# Antibody variants against a Streptomyces phosphopantetheine-binding protein

Target, the phosphopantetheine-binding protein: MTFDELKNLLVSLGLDPAEITPESTREEAGLDSLLLTELALVLRKERGIPVPEEELYAAPTVAAIEGLVARYAAVA

Starting antibody Fv, numbered sequentially along each chain: VH: EVQLVQSGAEVKKPGSSVKVSCKASGGTFRITSFSWVRQAPGQGLEWMGVIYTISGYTNYAQKFQGRVTITADESTSTAYMELSSLRSEDTAVYYCARPWDYDDSFFPLAYWGQGTLVTVSS VL: NFMLTQPHSVSESPGKTVTISCTRSSGSIDFTSVQWYQQRPGSAPTTVIYDNDKRPSGVPDRFSGSIDSSSNSASLTISGLKTEDEADYYCQSFDISTNSKVFGGGTKLTVL

Computed backbone of the complex, before any changes:
């Protein structure tokens, strides 16, 4: 999953595309723990990418989330 | 099915370290996590920390931060927990545990090792 | 940071029903799922309930789990009690603020 694909997914969850850059913190992008839980569910159930919620909660930036998605997608 | 087999009981002196192993067989080692949970004699379960095998992400309970190191080796399908600066209150049975092989939930500790008794005495 | 409070012990007669409570001290119990583990003496724990109310394969349907949002608690209910149910029971939830699993203090079930 590319950064642009991840960005499109985050926008589909209701986030503002203007706030989503690789350097964006979770707070800057509007990613609270409930949205991260929903992201984990969508990634697992709709995309077959089983990223654990606990690791998403620990990721400080959108780039870190992208890195997690890439790691789990490579083995899924 | 998934089985977790831990290393044998150990007797340690205060101030030393212990490293407990947890060898997994069956299931998928690559996409999983390993938690370590201890239980002092007559006491309840106490979560120590976790490792996620794909990412190498670790998180430790605050009580053990700085004393515990959890690692995993995919080539041997083995997780490890090392606890340093041992004290008598660290005497406990140490369990490794992991979630189901996939999908329904990452939160449950579905498979448990048999436990490893670590006794810390002078 | 929160605690999960369980009664220290409960007892009931064979064939009866027992409920073991698990009360979360802060933050909503609804926020993350609750698991229940059974531990017989000398053995490792086993999962009897996950995701609040789901049973793993092989767990009898006389084991059930529930959540009560108004009291901020989870409950494990065991109907048709058998002597083999005599064990320690632990609830477990997740603390997002510390990214940690949290166990309740445990409840000793005695079947008299």
């Amino acid at each position: 999953m590319t950064f642009d694909e991840l960005k499109n997914l985050l926008v589909s969850l209701g986030l503002d595309p203007a706030e989503i850059t690789p350097e964006s913190t979770r707070e800057e992008a509007g990613l609270d723990s409930l949205l991260l839980t929903e992201l984990a569910l969508v990634l697992r159930k709709e995309r077959g990418i089983p990223v654990p919620e606990e690791e998403l909660y620990a990721a400080p930036t959108v780039a870190a989330i992208e890195g997690l998605v890439a790691r789990y997608a490579a083995v899924a | 099915e998934v089985q977790l087999v831990q290393s044998g009981a150990e007797v340690k002196k205060p101030g030393s370290s212990v490293k407990v192993s947890c060898k997994a067989s069956g299931g998928t080692f690559r996409i999983t996590s390993f938690s370590w949970v201890r239980q002092a004699p007559g006491q309840g379960l106490e979560w120590m920390g976790v490792i996620y095998t794909i990412s190498g992400y670790t998180n430790y309970a605050q009580k053990f931060q700085g004393r515990v190191t959890i690692t995993a080796d995919e080539s041997t399908s083995t997780a490890y927990m090392e606890l340093s600066s041992l004290r008598s209150e660290d005497t406990a049975v140490y369990y490794c545990a992991r979630p189901w092989d996939y999908d329904d939930s990452f939160f449950p500790l579905a498979y448990w090792g048999q436990g490893t008794l670590v006794t810390v005495s002078s | 940071n929160f605690m999960l409070t369980q009664p220290h012990s409960v007892s009931e007669s064979p064939g009866k029903t027992v409920t073991i409570s698990c009360t979360r001290s802060s933050g909503s119990i609804d926020f993350t799922s609750v698991q229940w583990y059974q531990q017989r003496p000398g053995s490792a724990p086993t999962t009897v309930i996950y995701d609040n109310d789901k049973r793993p394969s092989g767990v009898p349907d006389r084991f059930s789990g529930s959540i009560d949002s108004s009291s901020n608690s989870a409950s494990l209910t065991i109907s048709g009690l058998k002597t083999e149910d005599e064990a320690d029971y632990y609830c477990q939830s997740f603390d997002i603020s510390t990214n940690s699993k949290v166990f309740g203090g445990g409840t000793k079930l005695t079947v008299l």

All structures and outcomes here are computed predictions, not measurements.

## Mutant 1: light F94V

Should I prioritize light F94V when choosing which binders to make?

Prediction: No particular reason; expected binding is about the same.

In CDR-L3, light F94 rests against target E54 and Y57, both in a helix. The shorter valine stays nonpolar but makes no lasting contact, so the ring seems dispensable here. The starting design remains the reference, the best design so far, on which each mutant is built and against which it is judged.

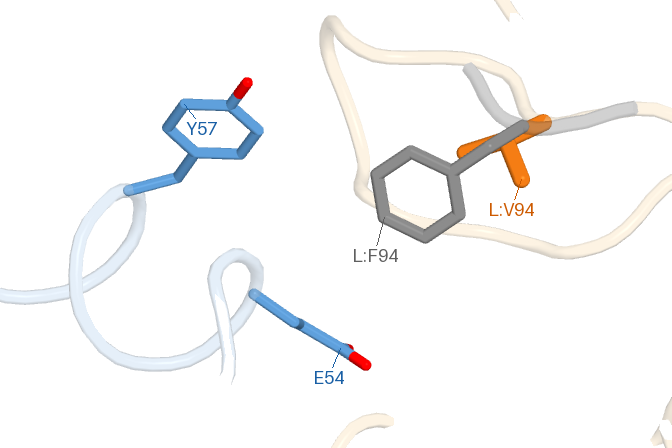
Light F94V, with the old side chain in gray, the new one in orange, and target E54 and Y57 in blue. Throughout, dashed lines are the polar contacts of just the one model drawn; the discussion ignores those that don't recur across predictions.

## Mutant 2: heavy F107Y

How would heavy F107Y change the interaction with the target?

Prediction: It likely wouldn't change it.

Heavy F107, in CDR-H3, touches target E54. Tyrosine adds a hydroxyl but finds no steady partner on the target, and the contact lapses, which suggests it contributes little. The swap is not kept.

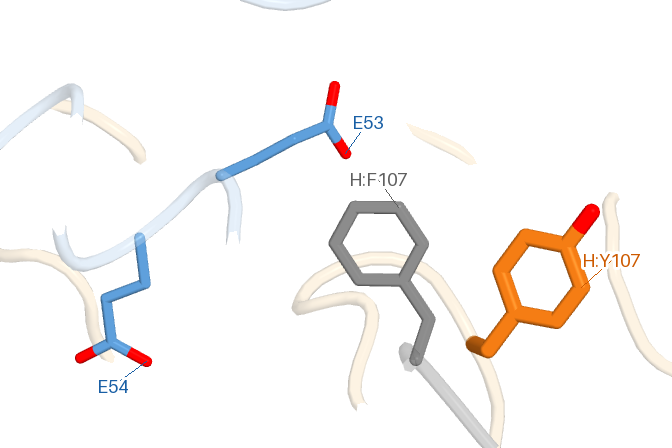
Heavy F107Y beside target E53 and E54.

## Mutant 3: heavy Y52F and F107L

Do heavy Y52F and F107L make the binder–target association less stable?

Prediction: No, the modelled association becomes more stable.

In CDR-H2, heavy Y52 lies against target P52, E54 and E55 and hydrogen-bonds to E54. Phenylalanine gives up that bond but covers the same residues. In CDR-H3, heavy L107 lets go of target E54, while heavy Y102 gains contact with target R44.

The ring at heavy 52 may matter more than its hydroxyl, though neither swap can be credited alone. Both carry forward in the new reference.

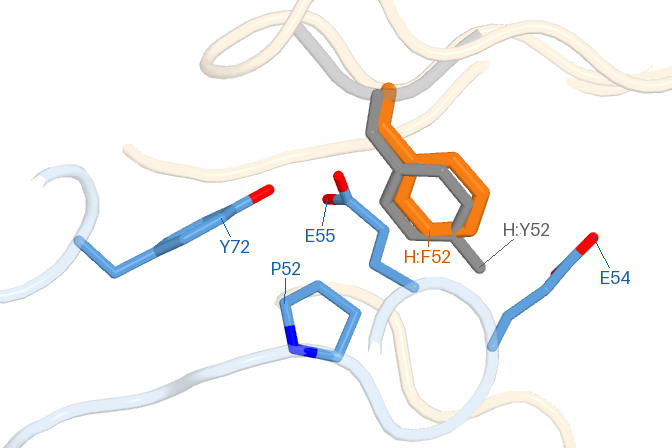
Heavy Y52F with target P52, E54, E55 and Y72.

## Mutant 4: heavy F52R and Y102H

Is the effect of heavy F52R with Y102H on affinity positive, negative, or null?

Prediction: Strongly negative.

In the reference, heavy F52 covers target P52, E54 and E55, while heavy Y102 touches target P50 and R44 and hydrogen-bonds to the latter. Arginine brings a flexible, positive side chain to a site near glutamates, and histidine offers a smaller, more polar ring. The mutant cannot be placed reliably on the target, so contacts cannot explain the loss or divide it between the swaps. Neither is kept.

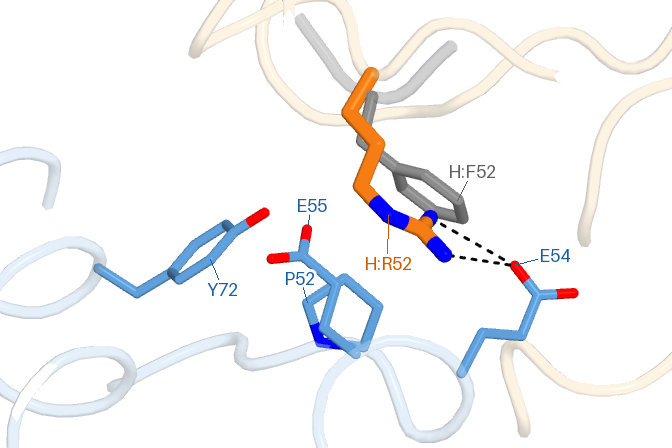
Heavy F52R with target P52, E54, E55 and Y72.

## Mutant 5: heavy F52N

Should I put heavy F52N high among the binders to make?

Prediction: No, deprioritize it; computed binding falls sharply.

This swap isolates heavy 52, and again no dependable complex emerges. Small, polar asparagine probably cannot replace the broad face that phenylalanine lays over target P52 and the carbon portions of E54 and E55. The reference stands.

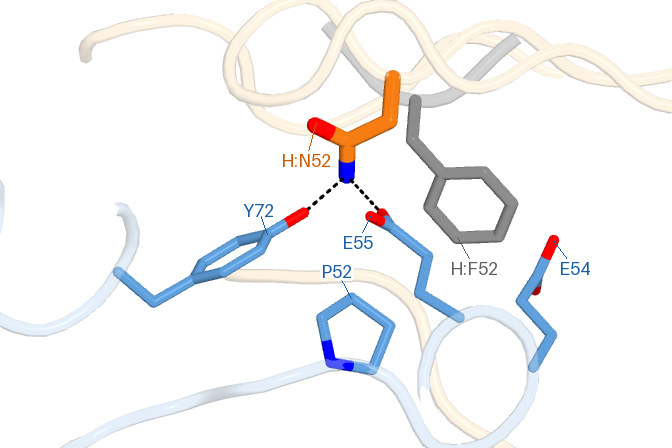
Heavy F52N near target P52, E54, E55 and Y72.

## Mutant 6: heavy F52Y and Y102W

How would heavy F52Y with Y102W change the interaction?

Prediction: It would weaken it.

Tyrosine at heavy 52 keeps the ring contacts and restores the hydrogen bond to target E54. The bulkier heavy W102 still meets target P50 but loses both packing and hydrogen bonding with R44. Light I96 also parts from target S33. The regained bond evidently does not offset the other changes, though either swap could contribute to the decline. Both are dropped.

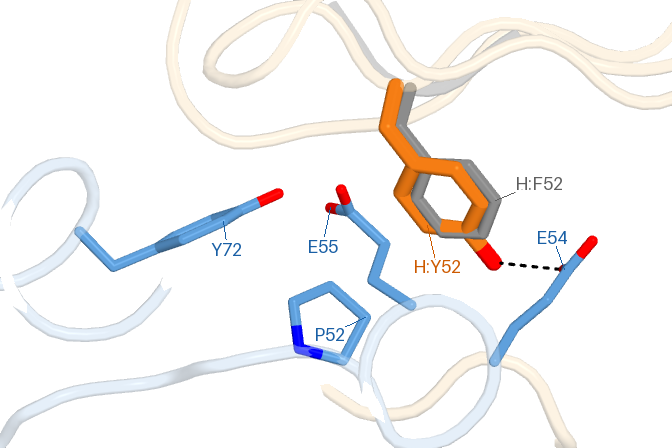
Heavy F52Y alongside target P52, E54, E55 and Y72.

## Mutant 7: heavy D101W

Does heavy D101W make the association less stable?

Prediction: Yes, it is expected to become less stable.

Neither aspartate nor tryptophan at this CDR-H3 position holds a contact with the target, and heavy S105 even gains a backbone hydrogen bond to target E53. The contacts do not explain the result; perhaps a large ring in place of a small acid disturbs the loop. Heavy D101 stays.

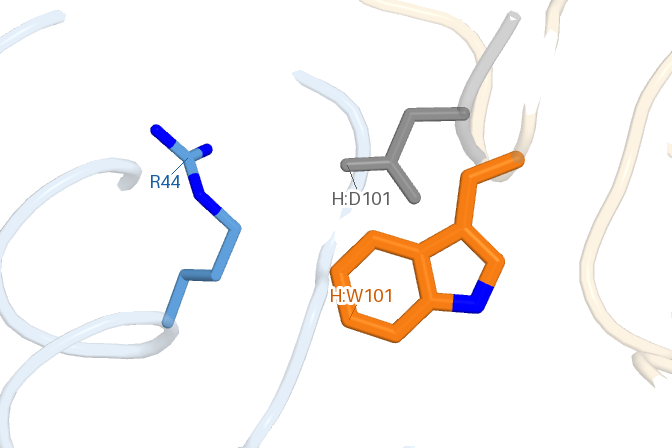
Heavy D101W shown with target R44.

## Mutant 8: light N99D

Is the effect of light N99D on affinity positive, negative, or null?

Prediction: Negative, by a large margin.

Light N99, in CDR-L3, touches target E54 and hydrogen-bonds to its backbone. Aspartate has nearly the same shape and stays in contact, but the bond disappears. The likely cost is twofold: the amide donor is gone, and a negative charge now sits beside a glutamate. The reference is unchanged.

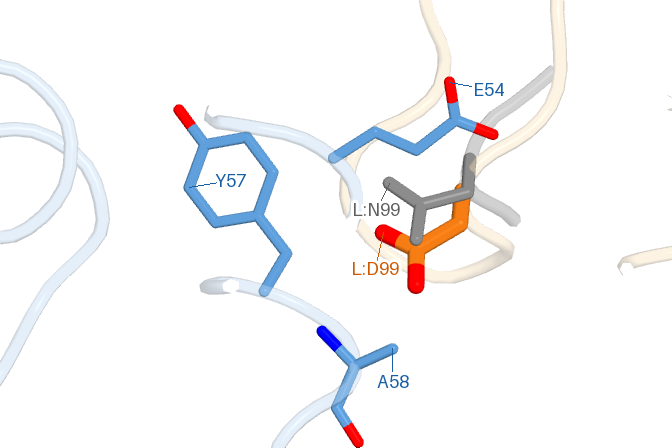
Light N99D with target E54, Y57 and A58.

## Mutant 9: heavy I54L

Should I prioritize making heavy I54L?

Prediction: Yes, prioritize it; computed binding rises.

Heavy I54, in CDR-H2, meets Y72 and V75 on the target's last helix and makes a backbone hydrogen bond to R71. Leucine nestles against all three, although that bond is not seen here and heavy Y102 stops leaning on target R44. Equally large and nonpolar, leucine branches farther from the backbone, which may fit this helix better. This mutant becomes the reference.

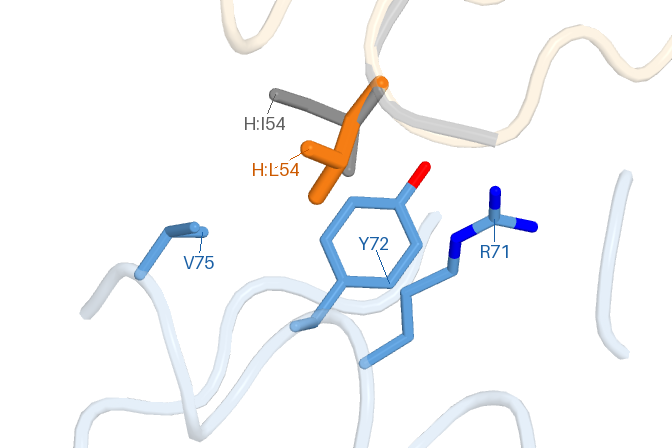
Heavy I54L beside target R71, Y72 and V75.

## Mutant 10: heavy Y57G

How would heavy Y57G change the interaction with the target?

Prediction: It would weaken it greatly.

Heavy Y57, in CDR-H2, covers target E55 and A58, and glycine has no side chain to do so. Light K101 gains a salt bridge to target E54, but light N99 stops packing there, and heavy D103 loses its backbone hydrogen bond to target R44. Lost ring surface and a looser loop are plausible causes. The tyrosine stays.

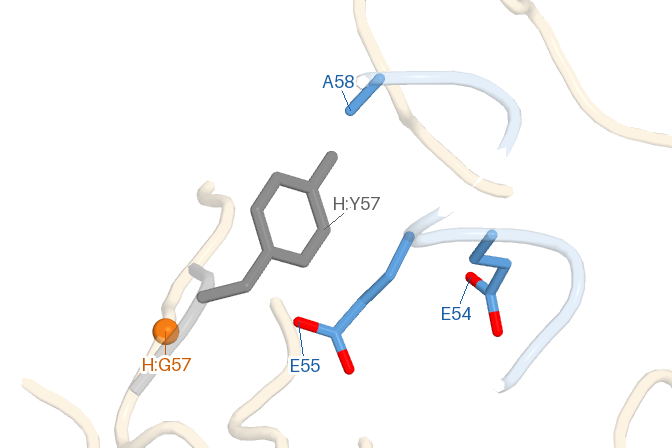
Heavy Y57G with target E54, E55 and A58.

## Mutant 11: heavy F52E and D104G

Do heavy F52E and D104G make the association less stable?

Prediction: Yes, far less stable.

In CDR-H3, heavy D104G removes an acid lying close to target E53, which might ease repulsion. Heavy F52E, however, puts an acid where the ring meets target P52, E54 and E55. With no trustworthy arrangement of the complex, the new contacts are unknown. The result fits a need for the ring, but glycine may also unsettle its loop. Neither swap carries forward.

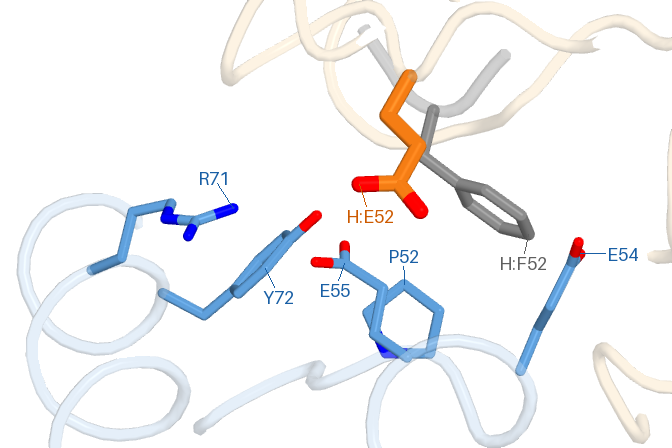
Heavy F52E among target P52, E54, E55, R71 and Y72.

## Mutant 12: heavy I31L

Is the effect of heavy I31L on affinity positive, negative, or null?

Prediction: Essentially null.

Heavy I31, in CDR-H1, touches target Y72 and V75, whereas leucine reaches only Y72. This site appears to accept either nonpolar shape. The reference keeps isoleucine.

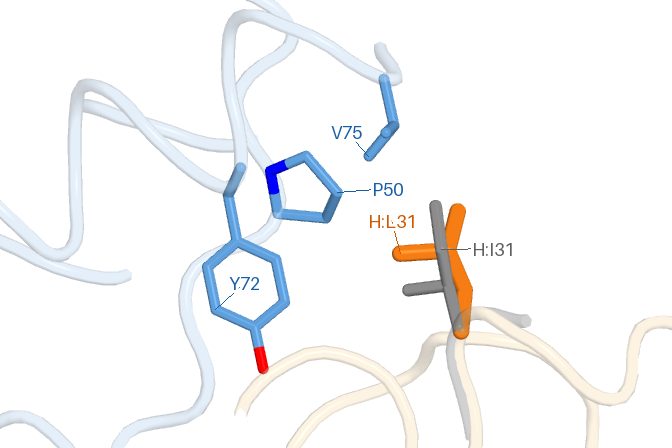
Heavy I31L near target P50, Y72 and V75.

## Mutant 13: heavy S55Y

Should I prioritize a binder carrying heavy S55Y?

Prediction: No, deprioritize it; expected binding falls steeply.

Heavy S55, in CDR-H2, hydrogen-bonds to target E55 and has a backbone hydrogen bond with R71. Tyrosine still bonds to target E55 and presses against R71 and Y72, but the antibody shifts.

Heavy I31 and Y102 now touch target P50, and heavy Y102 gains a backbone bond to target R44 as heavy D103 loses its own. Heavy Y57 comes away from target E55 and A58. The new ring probably needs more room than the site offers, displacing useful contacts. Serine stays.

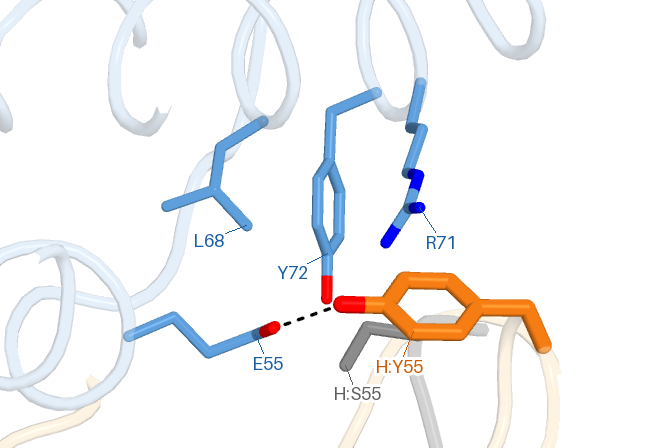
Heavy S55Y with target E55, L68, R71 and Y72.

## Mutant 14: heavy D103S

How would heavy D103S change the interaction?

Prediction: It would strengthen it.

Heavy D103, in CDR-H3, rests on target R44, makes a backbone hydrogen bond to it and forms a salt bridge with K45. Serine gives up the bridge but keeps the backbone bond and adds a side-chain bond to target R44. It also touches target P50 and pairs backbone to backbone with E53.

Next door, heavy Y102 settles onto the target loop at P50 and P52, bonding to the P50 backbone. Heavy I31 leaves target Y72, and heavy F106 leaves target Y57. A small, neutral residue seems to let CDR-H3 sit more snugly, outweighing these losses. This mutant becomes the reference.

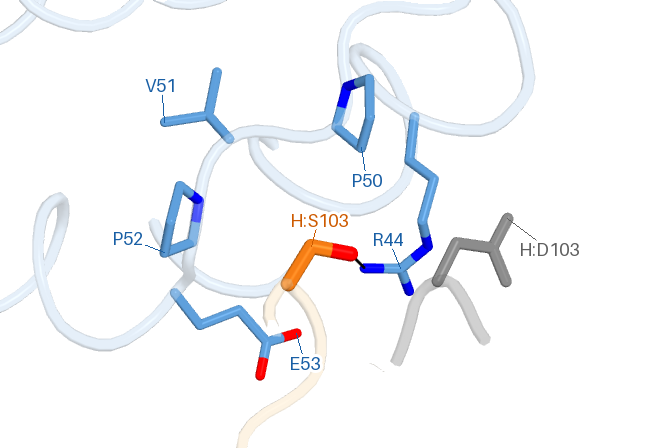
Heavy D103S, with the old binder laid onto the new pose, beside target R44, P50, V51, P52 and E53.

## Mutant 15: heavy Y102V

Does heavy Y102V make the association less stable?

Prediction: Yes, the modelled association loses stability.

Heavy Y102 spans target P50, P52 and Y72 and hydrogen-bonds to the P50 backbone, while valine reaches only P52. Heavy I31 regains target Y72, but heavy S103 loses its side-chain bond to target R44, and both heavy S103 and F106 lose hold of target E53. Tyrosine may therefore help seat the surrounding loop, and the reference keeps it.

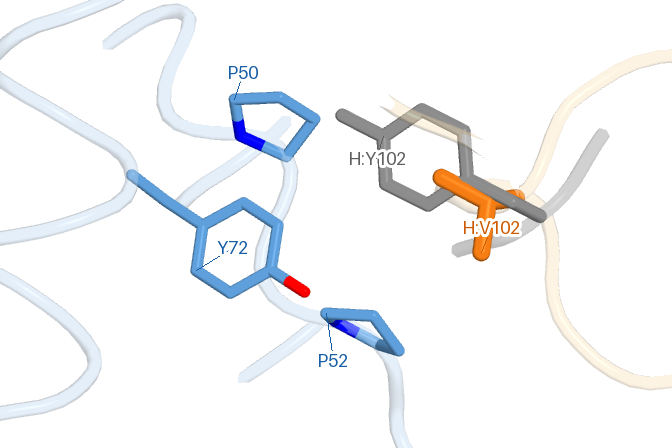
Heavy Y102V with target P50, P52 and Y72.

## Mutant 16: light F94N

Is the effect of light F94N on affinity positive, negative, or null?

Prediction: Negative.

Asparagine loses the ring's contacts with target E54 and Y57. Across the interface, heavy I31 gains target Y72, but heavy Y102 loses target P52, Y72 and its bond to the P50 backbone. Since valine at light 94 gives up the same direct contacts without evident cost, either nonpolar character matters or this reference is more sensitive than the starting design. The swap is dropped.

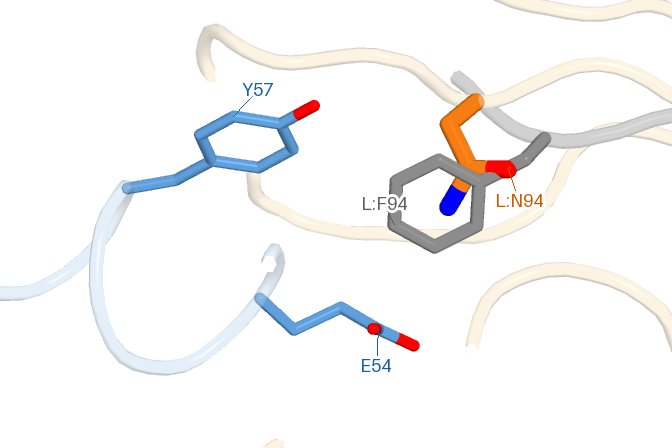
Light F94N beside target E54 and Y57.

## The final reference: heavy Y52F, I54L, D103S and F107L

Mutant 14 ranks best overall and is predicted to bind far better than the starting design.

Its sequence: VH: EVQLVQSGAEVKKPGSSVKVSCKASGGTFRITSFSWVRQAPGQGLEWMGVIFTLSGYTNYAQKFQGRVTITADESTSTAYMELSSLRSEDTAVYYCARPWDYSDSFLPLAYWGQGTLVTVSS VL: NFMLTQPHSVSESPGKTVTISCTRSSGSIDFTSVQWYQQRPGSAPTTVIYDNDKRPSGVPDRFSGSIDSSSNSASLTISGLKTEDEADYYCQSFDISTNSKVFGGGTKLTVL

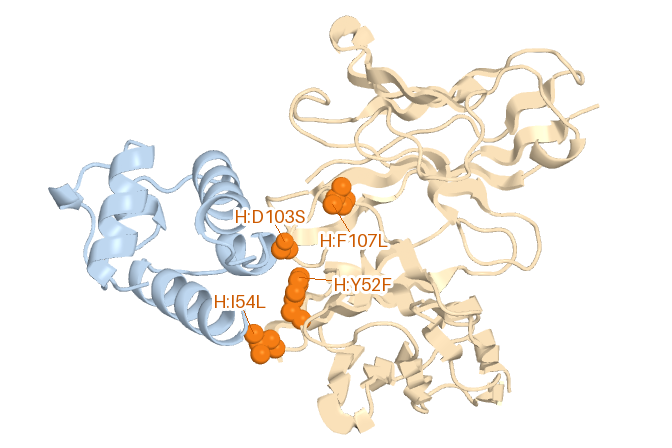
The whole final complex, with the target in pale blue, the binder in pale orange and the side chains that differ from the start as orange spheres.

## What this target wants from a binder

Around target P52, E54, E55 and A58, the predictions favor aromatic rings at heavy 52 and 57, with a small hydrogen-bonding serine at heavy 55. Against the helix bearing target R71 and Y72, they prefer leucine to isoleucine at heavy 54.

In CDR-H3, they favor tyrosine at heavy 102 over the target's loop prolines, and serine at heavy 103 to bond with target R44 and the E53 backbone. In the final model, heavy D104 adds a salt bridge to target R44, and heavy S105 bonds to target E53 and E54, though neither is tested alone. Beside target E54, the preference is for a neutral amide at light 99 and probably a nonpolar residue at light 94. Heavy 31 and 107 look more forgiving.

The predictions argue against charged or small polar residues at heavy 52, bulk at heavy 55 or 101, removing the ring at heavy 57 or 102, and an acid at light 99.